# Designing a nanobody against a phage tail protein

The target is a phage tail protein from bacteria, possibly a single domain of it: MAVGQTAKLVEARHKIGAGTSATVKLQKNGVDITGFTAISVTTTAALTNPADVALAAGDYIQPIVTAVFGTPKNMSFTVALEYVQAGA

The starting nanobody, numbered sequentially rather than by an antibody scheme: QVQLVESGGGLVQAGGSLRLSCAASGRTSSIDAMGWFRQAPGKEREFVAAIIWINGDTYYADSVKGRFTISRDNAKNTVYLQMNSLKPEDTAVYYCAALVEYRGSMDQPEGLNYWGQGTQVTVSS

Predicted starting complex, target first:
Amino acid sequence: MAVGQTAKLVEARHKIGAGTSATVKLQKNGVDITGFTAISVTTTAALTNPADVALAAGDYIQPIVTAVFGTPKNMSFTVALEYVQAGA
Amino acid sequence: QVQLVESGGGLVQAGGSLRLSCAASGRTSSIDAMGWFRQAPGKEREFVAAIIWINGDTYYADSVKGRFTISRDNAKNTVYLQMNSLKPEDTAVYYCAALVEYRGSMDQPEGLNYWGQGTQVTVSS
Repeated sequence: MAVGQTAKLVEARHKIGAGTSATVKLQKNGVDITGFTAISVTTTAALTNPADVALAAGDYIQPIVTAVFGTPKNMSFTVALEYVQAGA
Repeated sequence: QVQLVESGGGLVQAGGSLRLSCAASGRTSSIDAMGWFRQAPGKEREFVAAIIWINGDTYYADSVKGRFTISRDNAKNTVYLQMNSLKPEDTAVYYCAALVEYRGSMDQPEGLNYWGQGTQVTVSS
């Protein structure tokens, strides 16, 4: 992320290809992100979009599968970022 | 460390009901899921029901759907298993289990990292 540029995490899109479910959380810099702490990921494509999460240069987002049921396979998990330019 | 204590087991007639409780203590803020397994003599431990702690999603083995209900009381760190319409084939030792801090499978015994001591449920004909 460029100096003087901020970003926000706005949504996660998710699905599994087979099985029943996986529960996923997102962390920022190793700390749970409110609204993304127990995402239910099933064979139905869905999105999770609670309040936006501010990100700064050097921050990292990590998805963690915390529980599975019914042998889920082939997870797709995508996060959307929006960049916000600092004042000109 | 998490400790799990089951209660509520006993002897009941077929068609009857029991409610099992499992209280968690210790570092309970890290619990991701809790659930129940059972083991009949000579058989492997099998999944019964589970609940995701934060979002309340529930899962059941097909053999108990419609008869058993898992629920939780977050303030007491306790899960319950309401068992209705009990059958002799439900006779088993019932174990509470928890998934704490690490990835695991809720429907396979090797996927859980904390276990209670078990409570006997006996359903007579």

All structures and changes in binding here are computer predictions, not measurements.

## Round 1

What does S105A do in the nanobody's CDR3?

The model finds the mutant more likely to bind, and it becomes the parent. Serine and alanine both only graze target Val68, so the contacts leave the gain unexplained.

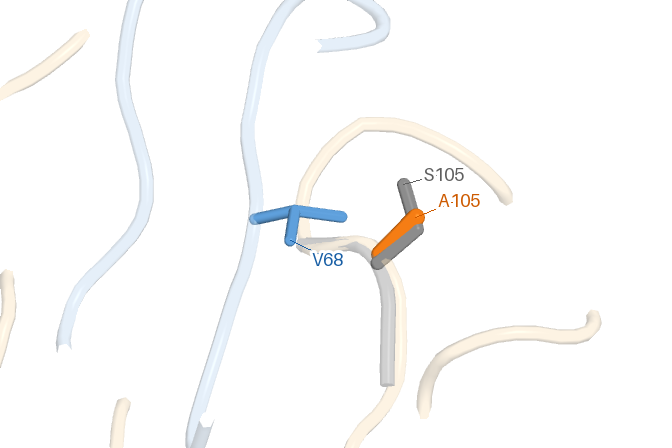
S105A beside target Val68, with the old side chain gray, the new one orange and the target blue. The close-ups each come from a single predicted structure, whose polar contacts are dashed; the description keeps to bonds found in a majority of the models.

## Round 2

How do D32K in CDR1 and L112Y in CDR3 fare together?

By the model, binding is far less likely, and the parent stays. Asp32 brushes target Thr66 and Leu112 has no consistent contact, but the mutant cannot be placed reliably. A new positive charge near target Lys25 could be unfavorable, though either mutation may be responsible.

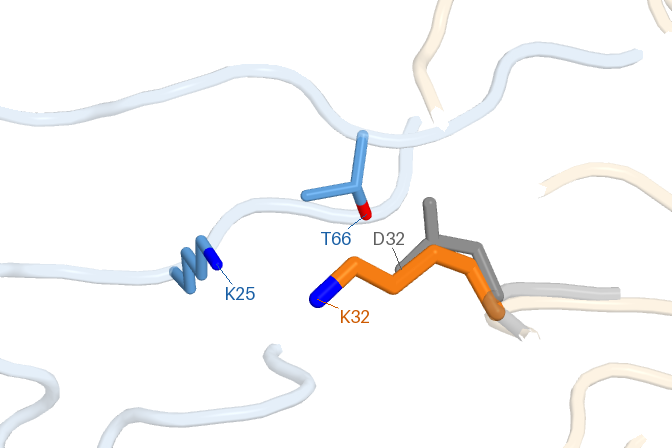
D32K laid onto the parent's pose, with target Lys25 and Thr66.

## Round 3

What follows from M106Y in CDR3?

The mutant is far less likely to bind, by the model, and is dropped. Met106 lies against target Ala67 and Phe69 and shares a backbone hydrogen bond with target Val68. With tyrosine, no dependable pose emerges. A rigid ring may not fit where flexible methionine does.

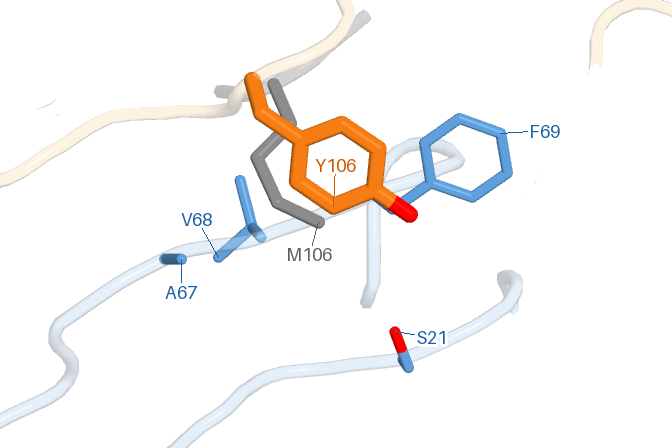
M106Y laid onto the parent's pose, with target Ser21, Ala67, Val68 and Phe69.

## Round 4

How does CDR3 respond to G104P?

Binding becomes far less likely in the model, so glycine stays. Gly104 makes a backbone hydrogen bond with target Val68, whereas the mutant's position is uncertain. Proline restricts the backbone, and this loop may need a shape that glycine adopts more easily.

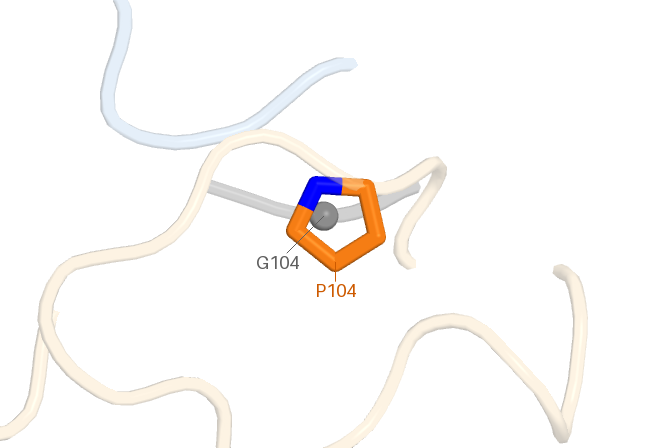
G104P, with no target residue close enough to be drawn.

## Round 5

What happens when Y59F in CDR2 accompanies L99V in CDR3?

The model rates the pair far less likely to bind, and neither is kept. Tyr59 rests on target Thr20, Ser21 and Phe69 and hydrogen-bonds to Ser21, while Leu99 meets target Ala67. The mutant has no reliable pose. Losing the hydroxyl, shortening the leucine, or both could be the cause.

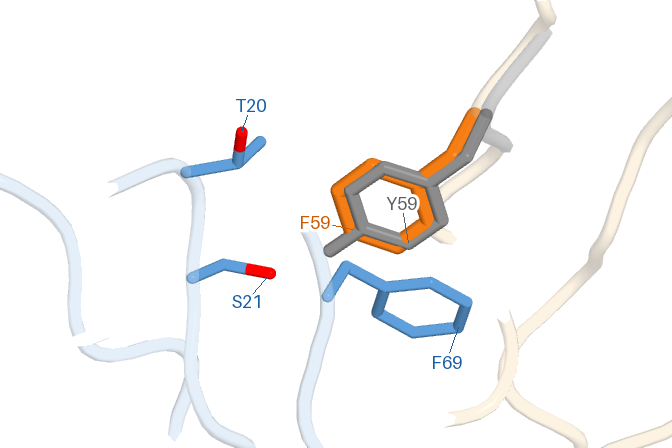
Y59F with target Thr20, Ser21 and Phe69.

## Round 6

What is the effect of G104L?

This mutant is far less likely to bind, by the model, and is set aside. Where glycine bonds to the backbone of target Val68, leucine yields no trustworthy arrangement. Leucine can still donate a backbone hydrogen bond, unlike proline, so added bulk or reduced flexibility is the likelier problem.

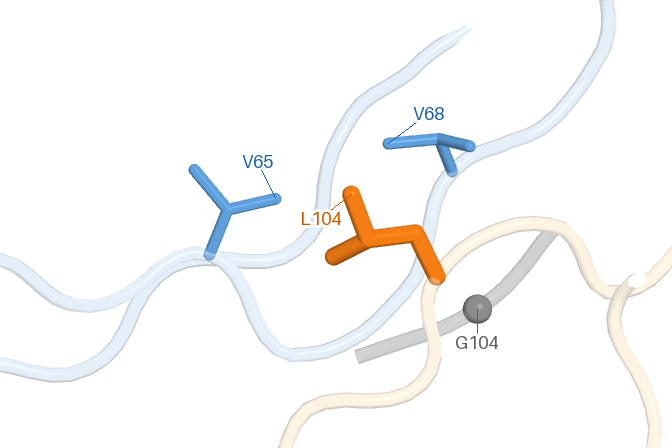
G104L with target Val65 and Val68.

## Round 7

What comes of I31T in CDR1 with I54D in CDR2?

Together they make binding more likely in the model, and both join the parent. Nanobody position 31 has no consistent target contact either way. Ile54 leans on target Ala38, whereas Asp54 hydrogen-bonds to target Thr37. A carboxylate plausibly suits this threonine-bearing loop, but neither mutation is tested alone.

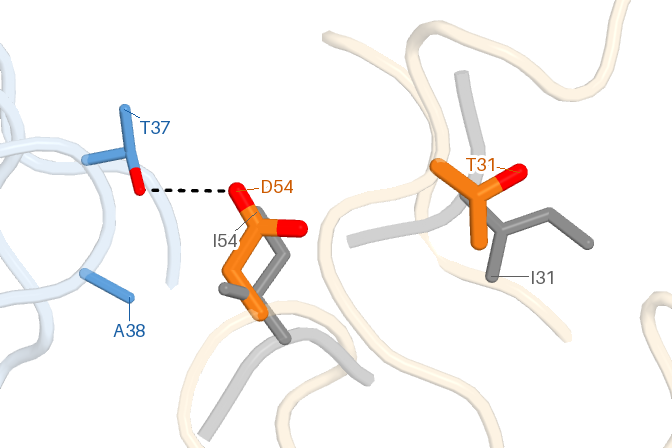
I54D and I31T, with target Thr37 and Ala38.

## Round 8

How does Y59K compare with the parent?

The model judges it far less likely to bind, so tyrosine stays. Lys59 touches target Thr20 and Phe69 but loses both the packing and the hydrogen bond that Tyr59 makes with target Ser21. A flexible, charged chain seems a poor substitute for a flat ring with a hydroxyl.

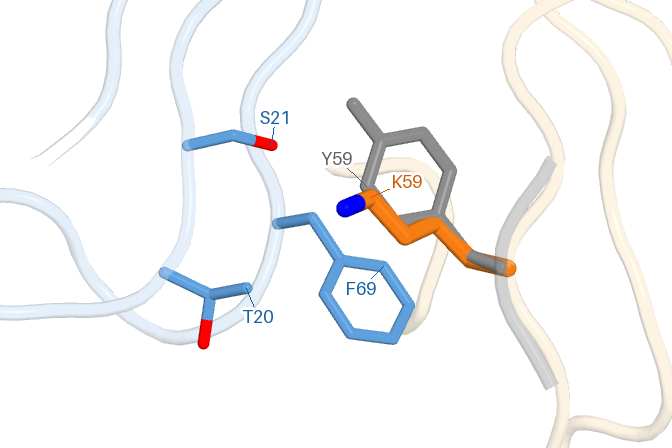
Y59K with target Thr20, Ser21 and Phe69.

## Round 9

What do D57L and Y59F do together in CDR2?

By the model, the nanobody is less likely to bind, and the parent stands. Asp57 hydrogen-bonds to target Ser40, which Leu57 only skims. Phe59 keeps tyrosine's packing on target Ser21 and Phe69 but cannot bond to the serine. The two lost hydrogen bonds probably explain the decline, in unknown shares.

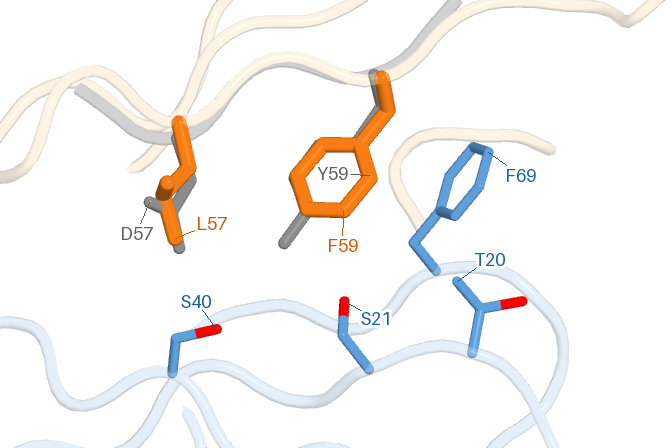
Y59F and D57L, with target Thr20, Ser21, Ser40 and Phe69.

## Round 10

What if D57L is paired with Y59T?

Binding is far less likely than for the parent, by the model, and the pair is discarded. The parent's bonds to target Ser40 and Ser21 give way to an uncertain pose. Only nanobody position 59 differs from round 9, suggesting that an aromatic ring serves better there than a short side chain, even one with a hydroxyl.

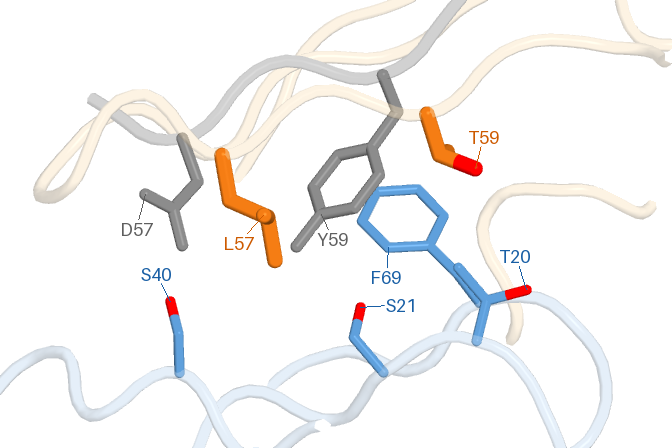
Y59T and D57L, with target Thr20, Ser21, Ser40 and Phe69.

## Round 11

Where does G104Y leave the design?

It is far less likely to bind, by the model, so Gly104 remains. Tyr104 keeps the backbone bond to target Val68 and adds packing on target Ala67 and Val68, but nanobody Ile52 loses touch with target Thr23. The larger residue may shift the nanobody, offsetting its extra contacts.

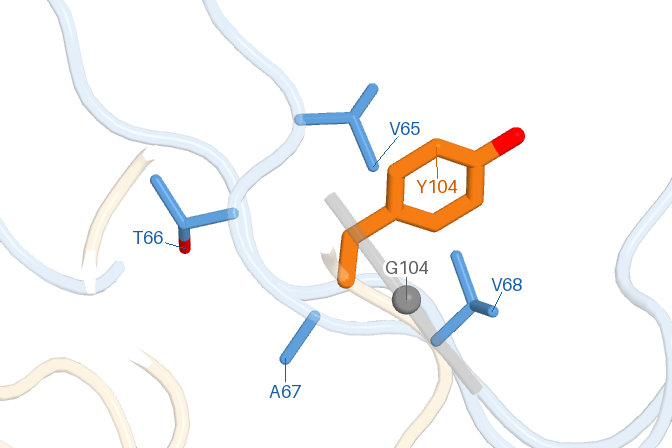
G104Y with target Val65, Thr66, Ala67 and Val68.

## Round 12

What does L99Q change?

The model makes this mutant less likely to bind, and leucine is retained. Gln99 trades packing on target Ala67 for a hydrogen bond to the backbone of target Thr66. Nanobody Tyr102 gains contact with target Thr66 and Val68, and nanobody Ala105 with Val68. Meanwhile, nanobody Ile52 leaves target Thr23, and Gly104 loses its bond to target Val68. Amid these shifts, a nonpolar partner seems to suit the target's Ala67 better.

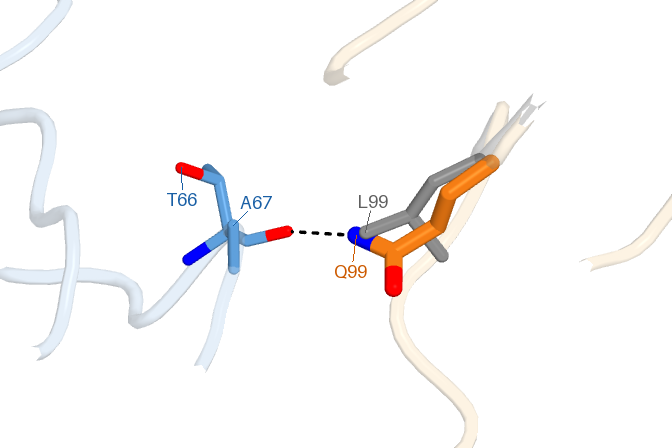
L99Q with target Thr66 and Ala67.

## Round 13

How does D107W fare in CDR3?

Binding is far less likely in the model, and the parent is unchanged. Asp107 sits against target Phe69 and hydrogen-bonds to the backbone of target Gly70. The tryptophan mutant finds no convincing pose, perhaps because a bulky ring cannot replace a compact hydrogen-bond acceptor.

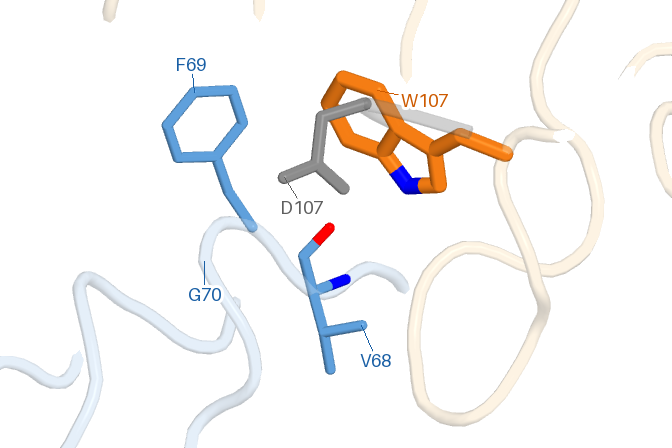
D107W laid onto the parent's pose, with target Val68, Phe69 and Gly70.

## Round 14

What about D107E?

By the model, the mutant is more likely to bind, and it becomes the parent. Glu107 keeps aspartate's packing on target Phe69 and its bond to the backbone of target Gly70. Nanobody Tyr102 now rests on target Thr66 and Val68, while Gly104 loses its backbone bond to target Val68. The longer acid may let CDR3 settle more favorably. Round 12 shares these shifts, however, so they cannot alone explain the gain.

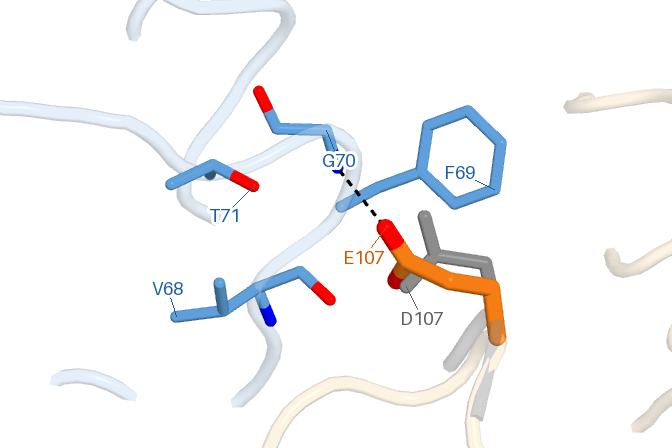
D107E with target Val68, Phe69, Gly70 and Thr71.

## Round 15

What is the result of L99I?

The mutant is about as likely to bind as the parent, by the model, and is not adopted. Isoleucine covers target Ala67 as leucine does, and nanobody Met106 gains packing on target Val68. Similar size and nonpolar character probably make the two interchangeable.

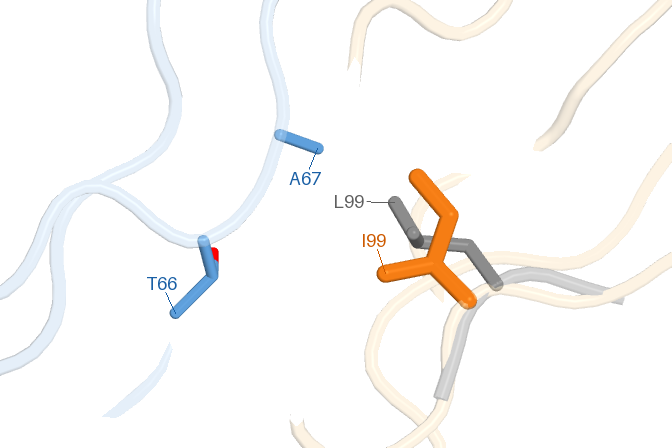
L99I with target Thr66 and Ala67.

## Round 16

How does the interface respond to M106W?

The model finds binding far less likely, so methionine stays. Trp106 keeps both the backbone bond to target Val68 and the packing on target Phe69, so the contacts do not explain the drop. Together with M106Y, it suggests that large rings fit poorly here.

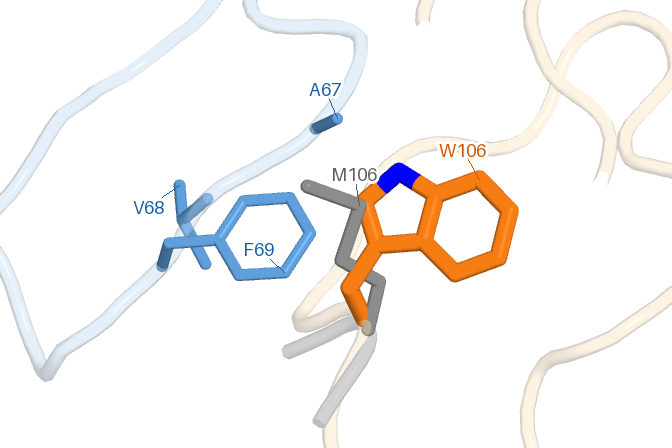
M106W with target Ala67, Val68 and Phe69.

## Round 17

What does D32T do in CDR1?

Binding is about equally likely in the model, and the parent is kept. Aspartate and threonine both rest on target Thr66, so this contact apparently needs no negative charge.

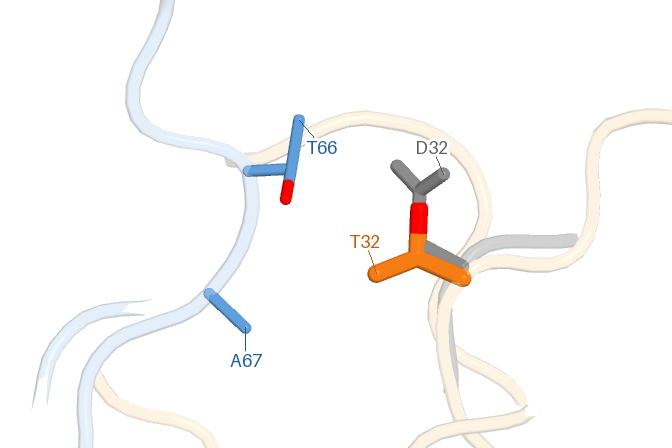
D32T with target Thr66 and Ala67.

## What the target wants

The best design is the parent from round 14, carrying I31T, I54D, S105A and D107E. By the model, it is far more likely to bind than the starting nanobody, though its interface is predicted with only moderate confidence.

Its sequence: QVQLVESGGGLVQAGGSLRLSCAASGRTSSTDAMGWFRQAPGKEREFVAAIIWDNGDTYYADSVKGRFTISRDNAKNTVYLQMNSLKPEDTAVYYCAALVEYRGAMEQPEGLNYWGQGTQVTVSS

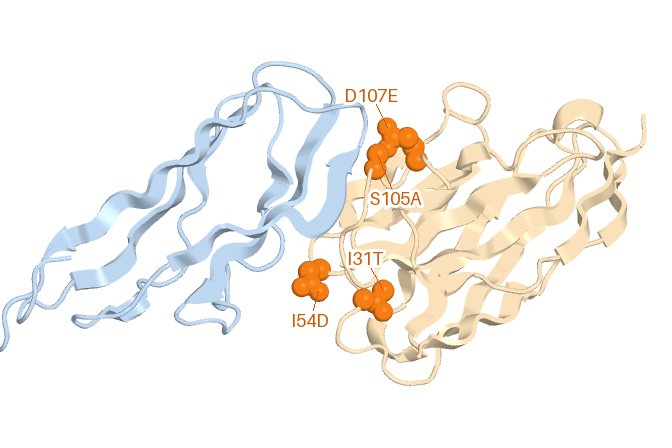
The final complex, with the target pale blue, the nanobody pale orange and the side chains that differ from the start as orange spheres.

The predictions favor close packing along the target strand from Thr66 to Phe69. Nanobody Phe47, Tyr59, Met106 and Glu107 gather around target Phe69, and Met106 also bonds to the backbone of target Val68. Nanobody Tyr102 covers target Thr66 and Val68. Leucine or isoleucine at nanobody position 99 suits target Ala67, and aspartate or threonine at position 32 suits target Thr66.

Around this core, the predictions favor hydrogen-bonding side chains on the nanobody: Tyr59 for target Ser21, Asp57 for target Ser40, Asp54 for target Thr37 and Asn55 for the backbone of target Ala38. Of these, only position 59 is tested alone. An acid at nanobody position 107, preferably glutamate, meets the backbone of target Gly70.

Within CDR3, the predictions favor glycine at 104, alanine over serine at 105 and flexible methionine at 106. They argue against proline or bulky residues at nanobody position 104, large rings at 106 or 107, glutamine at 99, and giving up the aromatic ring at 59.